Designing a minibinder against beta-phosphoglucomutase

A glutamate sits in a loop near the start of bacterial beta-phosphoglucomutase, our target, and the starting minibinder surrounds it with arginines and a tyrosine. The rest of the site mixes acidic side chains, accessible backbone and nonpolar patches.

Target sequence: MKWTDHEAALFDLDGVLTPTADIHMAAWSAMFNDFLASRGIEEPFTDADYYACIDGRPRYEGVATFLASRGIELPEGDPSDEPGAETIAGLGNRKNDFFIKALDSEGIDAYPGAISLVEKLADLGIPMAVVSSSRNAAPVLAEAGLTDWFEMVVDGVVAERENLAGKPDPACFLYAAEVLGIDPADAVVVEDALSGVEAGAAGGFGMVVGIDRGAGADELLAAGADLVVEDCGELL

Starting binder: MEEIIRKFTIDELRLIRRYALKEYWKGIEVSDEDVRRRYEKIKDKISEEKRELAEELLKKLAESGDFKLVYEIIKELR

Predicted starting complex, target first:
């Protein structure tokens, strides 16, 4: 990888910069299995369901996608719904409670390879942004000590405020490139989720790097990654 | 502005841009103290004769947001 051929780096957060993809996955699994059990449904929420329906997507869209895959209908609800509400929004908020509890109890360190890479890019003067479907990007970055490395953060809160379509739509990545003043063709997208790689490919970015944290190298390539590695340290 | 930008190397421009970007997108008015603080982090990587001009460029970029112009000039010089 020759970084001086590029003018910006756009990073997903969970599973790319921080080992928080597993925490998200566990929170989703706990929430959905509790919900399915409450409905008398014996077929559990699986890793395959996570990668197909949830991973990389905005919270409420992920809930809707999984429920549709199981033929379950719930009202959309409202972001203000209590976690106990049986609405798409209520389930999303219930998952968030599990995630926050896990984050508070475990703490978070950035991947060492991610630290090395962002330090290198900072030394090269290449602007960096975080582009995350999560509404929790700012506290995760703060907990990991990463906040000061990035020129901007486009997270789920920013996407809602700016009316940006979520991954696999390229809108959030394109927004980040626009603010940085860089043509997408000169920016690198770094993602671990199939929907995020699809977003990068659809946006016409100069390079889309897939980080294989469990989605699978062949699956990331099929989604539009130009290169697949297992850690940011391999991009040095 | 373009005339000033062209006096720097690509490496110098990338550093100046990076430190100008950090506050622009937040919409916070940039003080001279903030500019000085950020410039201090990179001044040792700027040619001594251009240091005053580099601080001036950092301020102008942080105020104006003309990052696309810097990008276009870097691209021309690559």
């Amino acid at each position: 990888m020759k970084w001086t051929d590029h003018e910006a780096a756009l990073f997903d957060l969970d599973g790319v910069l921080t080992p928080t993809a597993d925490i998200h996955m566990a929170a989703w699994s706990a929430m959905f299995n509790d919900f399915l059990a409450s409905r008398g449904i014996e077929e559990p929420f699986t890793d395959a369901d996570y990668y197909a329906c949830i991973d990389g997507r905005p919270r409420y869209e992920g809930v809707a996608t999984f429920l549709a895959s199981r033929g379950i209908e719930l009202p959309e609800g409202d972001p203000s719904d209590e976690p106990g509400a049986e609405t798409i929004a209520g389930l999303g908020n219930r998952k968030n409670d599990f995630f926050i509890k896990a984050l508070d109890s475990e703490g978070i360190d950035a991947y060492p390879g991610a630290i090395s890479l962002v330090e290198k890019l900072a030394d090269l003067g290449i602007p960096m942004a975080v582009v995350s479907s999560s509404r929790n990007a700012a506290p995760v970055l703060a907990e990991a000590g990463l906040t000061d490395w990035f020129e901007m953060v486009v997270d789920g809160v920013v996407a809602e405020r700016e009316n940006l379509a979520g991954k696999p739509d390229p809108a959030c990545f394109l927004y980040a490139a626009e603010v940085l003043g860089i043509d997408p063709a000169d920016a690198v997208v770094v993602e671990d989720a199939l929907s995020g790689v699809e977003a990068g490919a659809a946006g016409g970015f100069g390079m889309v790097v897939g980080i294989d944290r469990g989605a699978g190298a062949d699956e990331l390539l099929a989604a539009g990654a130009d290169l697949v590695v297992e850690d940011c340290g391999e991009l040095l | 502005m373009e005339e000033i930008i062209r006096k720097f190397t690509i490496d110098e421009l990338r550093l100046i841009r990076r430190y100008a970007l950090k506050e622009y997108w937040k919409g916070i008015e940039v003080s001279d103290e903030d500019v000085r603080r950020r410039y201090e982090k990179i001044k040792d990587k700027i040619s001594e004769e251009k240091r005053e001009l580099a601080e001036e460029l950092l301020k102008k970029l942080a105020e104006s947001g003309d990052f696309k112009l810097v990008y276009e000039i870097i691209k021309e010089l690559r």

Every structure and outcome here is computed rather than measured.

That glutamate is target E7. It forms salt bridges with the binder's R14 and R17 on helix 2 and with its terminal R78. Further along helix 2, binder R18, L21, K22 and W25 lie around target E151, while Y71 and K75 on helix 5 face target D183 and D186. Each candidate makes swaps in the incumbent, the best binder so far, and is compared with it.

Q: Do R17K and Y71R raise predicted binding?

A: They don't; they lower it sharply. In the incumbent, R17 pairs with target E7 and rests on P127, while Y71 lies against target E7 and I182 and hydrogen-bonds to D183 and D186. The candidate cannot be placed reliably on the target. Extra positive charge apparently isn't enough, even on an acidic surface, and both swaps are dropped.

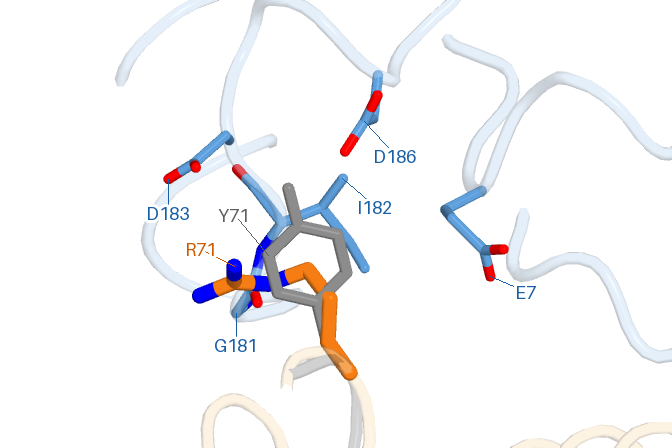
Y71R overlaid on the incumbent's pose, with the old side chain gray, the new one orange, and target residues including E7, D183 and D186 blue. In every panel, a dashed line is a polar contact in that particular model; the description keeps to bonds found in a majority of the models.

Q: Do R18K and L21A weaken or strengthen the modelled association?

A: They weaken it greatly, so the incumbent stays. Binder R18 bridges to target E151 and bonds to the W149 backbone; binder L21 nestles against target P127, E151 and L180. No dependable pose emerges. Lysine has fewer hydrogen-bond donors than arginine, and alanine covers less surface than leucine, so either loss could matter.

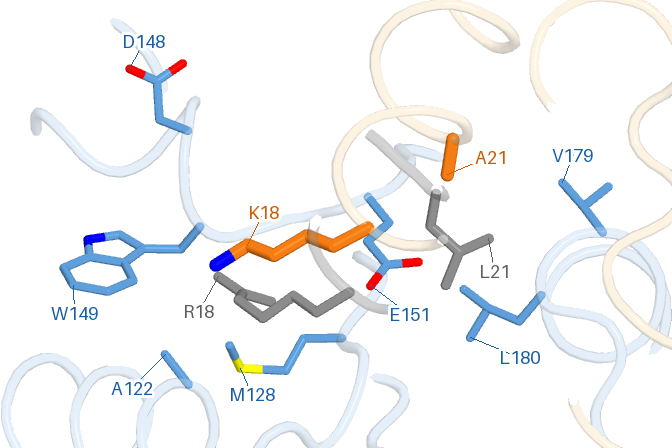
R18K and L21A near target A122, W149, E151 and L180.

Q: Are V30T and E55K deleterious to predicted binding?

A: No, they are advantageous, and this candidate becomes the incumbent. Binder position 30 lies in a loop and 55 in helix 4. Neither makes lasting contact with the target before or after, so the contacts don't explain the gain.

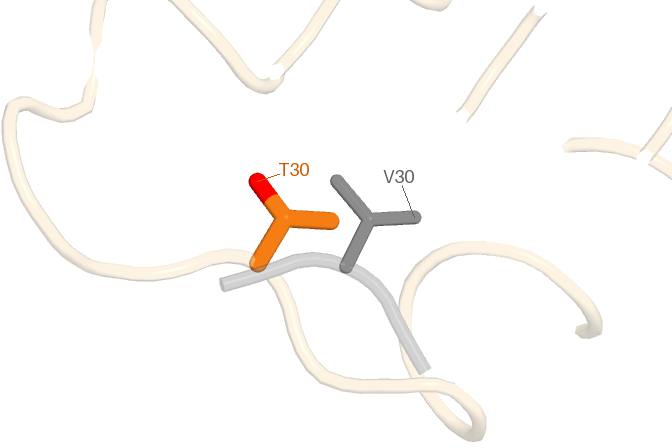
V30T, with no target residue near enough to draw.

Q: Does predicted binding rise with E23R and Y71F?

A: No, it falls steeply, and neither swap is kept. Binder E23, on helix 2, has no steady partner. Phenylalanine retains the ring of Y71 but lacks the hydroxyl that can bond to target D183 and D186. That is the likelier cause, though the candidate's placement is uncertain and E23R may contribute.

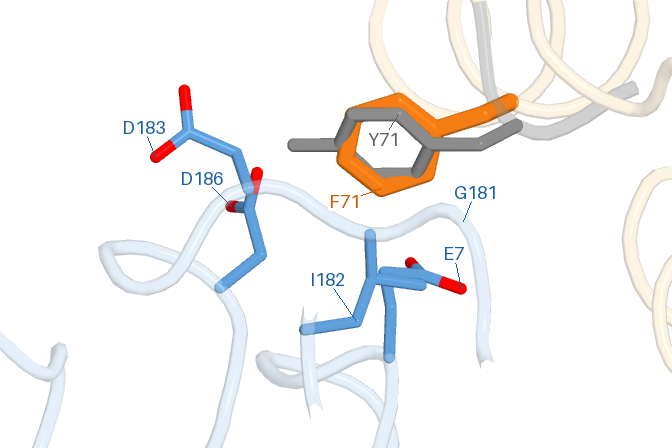
Y71F beside target E7, I182, D183 and D186.

Q: Do R14I and R18H weaken or strengthen the computed association?

A: They weaken it substantially and are discarded. I14 still touches target G125 but cannot replace the salt bridge to E7. H18 hydrogen-bonds to target E151, giving up the salt bridge there and the bond to the W149 backbone. Binder R17 also loses target E7. New bonds elsewhere seem unable to make up for these charge pairs.

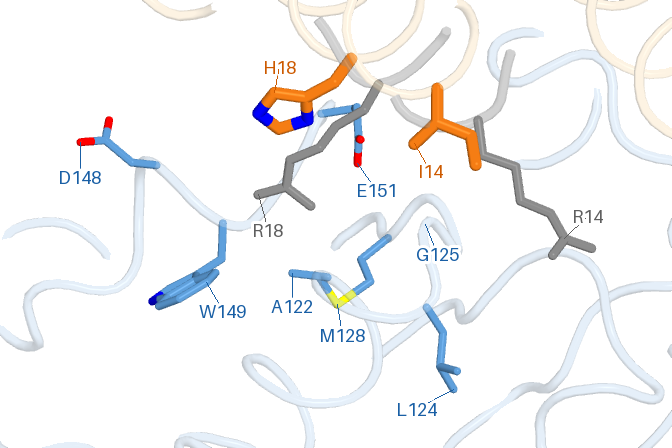
R18H and R14I near target G125, W149 and E151.

Q: Are K22L and R36E harmful to modelled binding?

A: No, they improve it, and both are carried forward. L22 gives up lysine's bond to the target D148 backbone but still lies against E151, so a nonpolar side chain may suffice here. Binder position 36, on helix 3, has no steady contact either way. Meanwhile, R14 reaches target T4, and R17 trades target E7 and P127 for the L180 and G181 backbones. Neither swap can be credited alone.

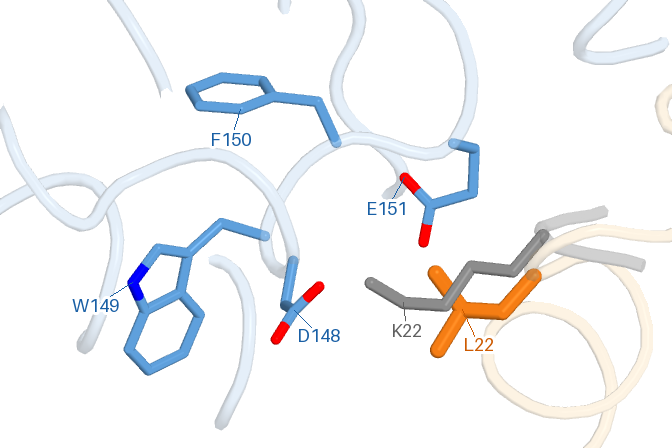
K22L beside target D148, W149, F150 and E151.

Q: Do I28E and K45R raise predicted binding?

A: They do, making a new incumbent. On helix 3, R45 keeps the bond that K45 makes to the target D123 backbone and adds a salt bridge to its side chain. Arginine's broad charged tip plausibly helps it do both. Binder R17 also returns to target E7 and P127. Loop position 28 has no steady contact, though an indirect effect remains possible.

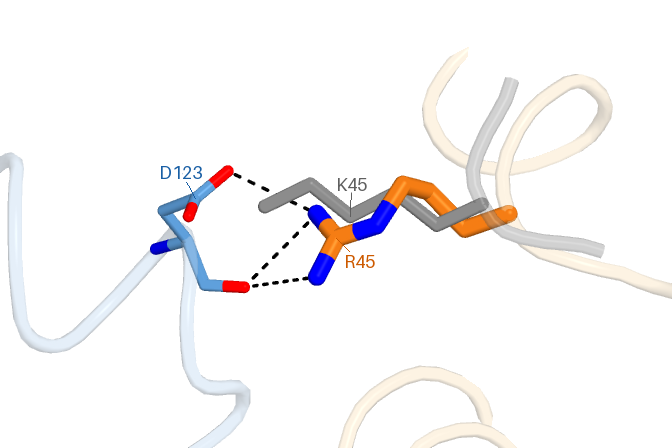
K45R beside target D123.

Q: Is the modelled association weaker or stronger with R17Y and Y71F?

A: Much weaker, and the incumbent stands. The swaps remove the charge with which R17 engages target E7 and the hydroxyl facing target D183 and D186. Rings probably substitute poorly for these polar links, but there is no trustworthy pose to inspect.

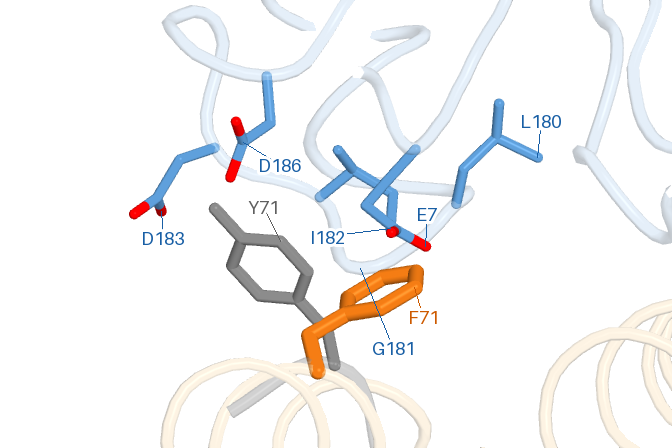
Y71F overlaid on the incumbent's pose, near target E7, D183 and D186.

Q: Are R45K and Y71W deleterious to computed binding?

A: Yes, severely, and both are rejected. R45K restores the lysine that earlier lacked a salt bridge to target D123. Tryptophan is bulkier than tyrosine and holds its donor elsewhere, so it may fit target D183 and D186 badly. The candidate's own contacts are unresolved.

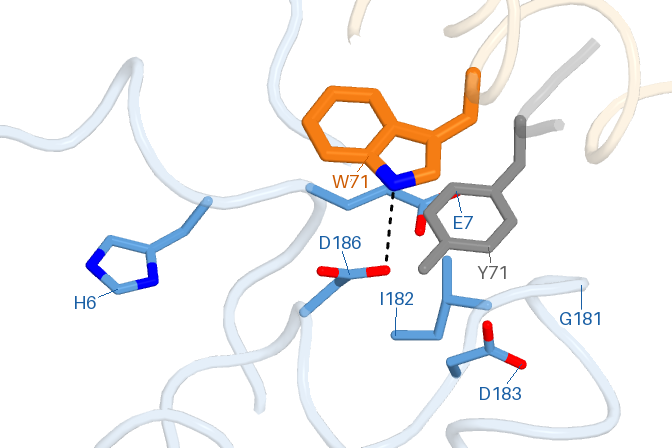
Y71W near target H6, E7, D183 and D186.

Q: Do K68A and Y71R increase predicted binding?

A: No, they reduce it greatly, leaving the incumbent in place. Binder K68, on helix 5, pairs with target D183, which alanine cannot do. Arginine at 71 could in principle pair with nearby acids, but may miss the ring's fit against target I182. No reliable complex is predicted.

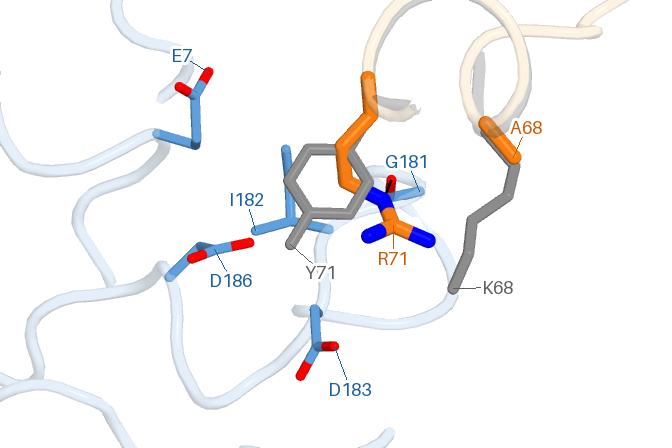
Y71R and K68A near target I182, D183 and D186.

Q: Do L22K and Y71F weaken or strengthen the predicted association?

A: They weaken it markedly and are not kept. F71 still lies against target E7, I182, D183 and D186, but the hydrogen bonds are gone, suggesting that packing alone is insufficient. The hydroxyl cannot take all the blame, however: K22 only grazes target E151, and binder W25 loses its hold on target V179.

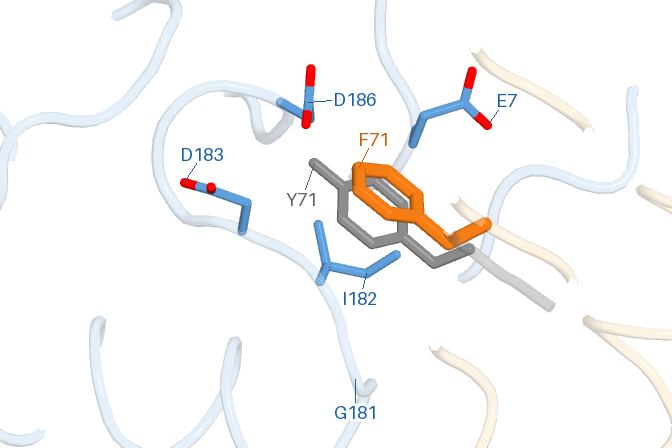
Y71F with target E7, G181, I182, D183 and D186.

Q: Are R14N and R78Y detrimental to modelled binding?

A: Yes, strongly, so the incumbent remains. Both arginines form salt bridges with target E7; R14 also bonds to the target T4 backbone, and R78 pairs with target D186. The candidate finds no convincing placement, plausibly because neutral replacements leave these acids short of partners.

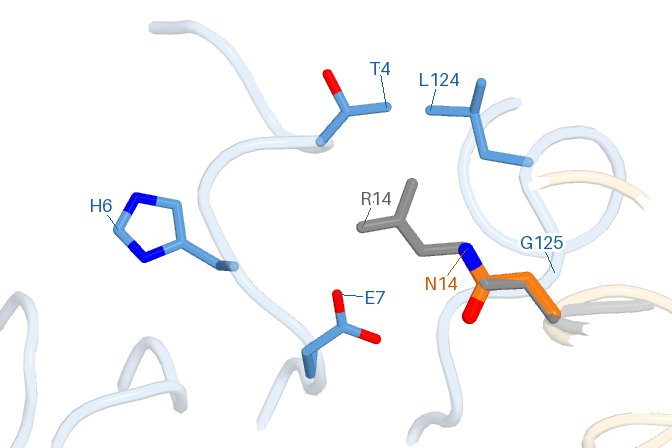
R14N overlaid on the incumbent's pose, near target T4, E7 and G125.

Q: Does computed binding rise with R14M and R45K?

A: No, it drops a long way, and both swaps are set aside. Methionine might mimic arginine's packing against target T4 and G125, but offers E7 no charge. Lysine at 45 risks the bridge to target D123. With the pose uncertain, both explanations are inferences.

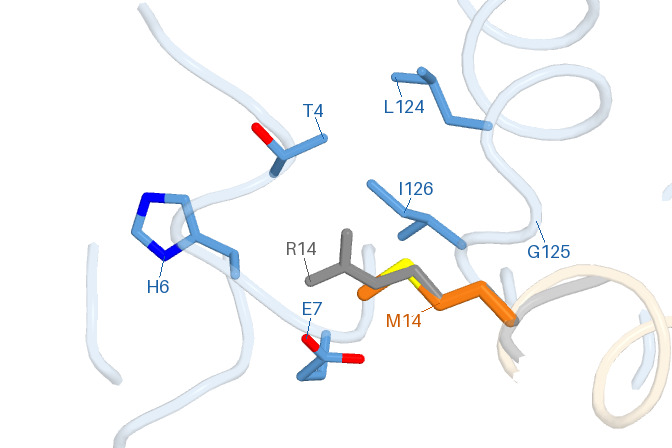
R14M overlaid on the incumbent's pose, near target T4, E7 and G125.

Q: Do L15Y and L21H weaken or strengthen the modelled association?

A: They weaken it greatly, and the incumbent holds. On helix 2, L15 only brushes target A122 through G125, whereas Y15 packs against target D123 and bonds to its backbone. H21 keeps target E151 and L180 but loses P127, and backbone bonds to target T4 and V179 disappear. A polar ring may suit leucine's patch poorly, or the larger tyrosine may shift the helix.

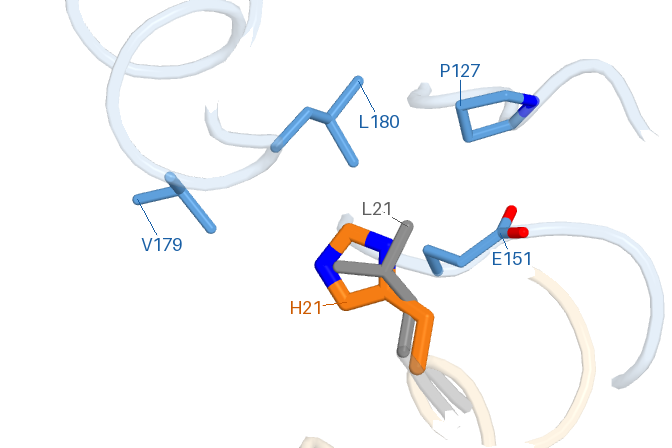
L21H among target P127, E151, V179 and L180.

Q: Are L15K and R78Y deleterious to predicted binding?

A: Yes, heavily, and neither is retained. Lysine at 15 might reach target D123, but no dependable pose supports that. Tyrosine at 78 cannot make arginine's salt bridges to target E7 and D186, a likely cost.

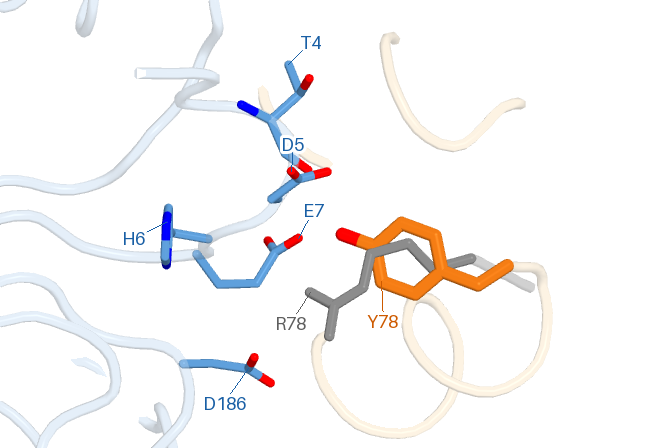
R78Y overlaid on the incumbent's pose, near target T4, E7 and D186.

Q: Do R14N and Y71S raise predicted binding?

A: They don't; they lower it sharply, and the incumbent is unchanged. Asparagine removes a charge facing target E7. Serine has a hydroxyl but no ring, and is probably too short to reach target D183 and D186 as tyrosine does. Where this candidate would sit is unclear.

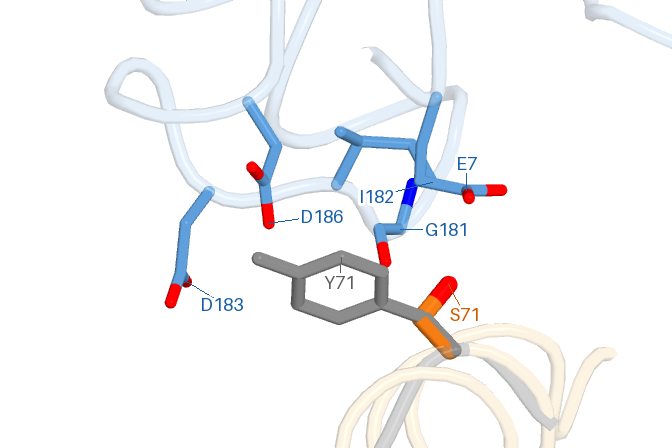
Y71S overlaid on the incumbent's pose, near target E7, D183 and D186.

The best design overall carries V30T, E55K, K22L, R36E, I28E and K45R. Its interface is confidently modelled, and its predicted binding is far better than that of the starting binder.

Final binder: MEEIIRKFTIDELRLIRRYALLEYWKGEETSDEDVERRYEKIKDRISEEKRELAKELLKKLAESGDFKLVYEIIKELR

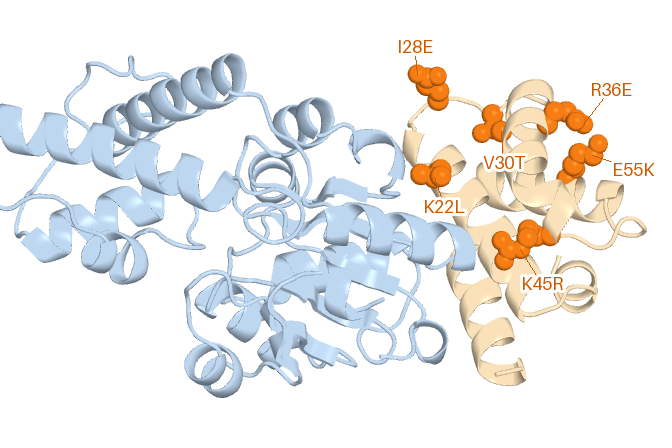
The final complex, with the target pale blue, the binder pale orange, and side chains that differ from the start as orange spheres.

The predictions favor a binder that meets this target's acids with well-placed positive charges: arginines at 14, 17 and 78 around target E7, at 18 against target E151 and at 45 against target D123, with lysines at 68 and 75 beside target D183. They favor tyrosine at 71, whose ring packs while its hydroxyl bonds to the aspartates. Leucines at 21 and 22 and tryptophan at 25 supply packing across target P127, E151, M152, V179 and L180.

Because swaps come in pairs, these preferences are inferred, and those at 25 and 75 rest on contacts alone. The predictions argue against neutralizing or shortening the interface arginines, making position 21 small or polar, and replacing Y71 with a side chain that offers only a ring, a hydroxyl or a charge.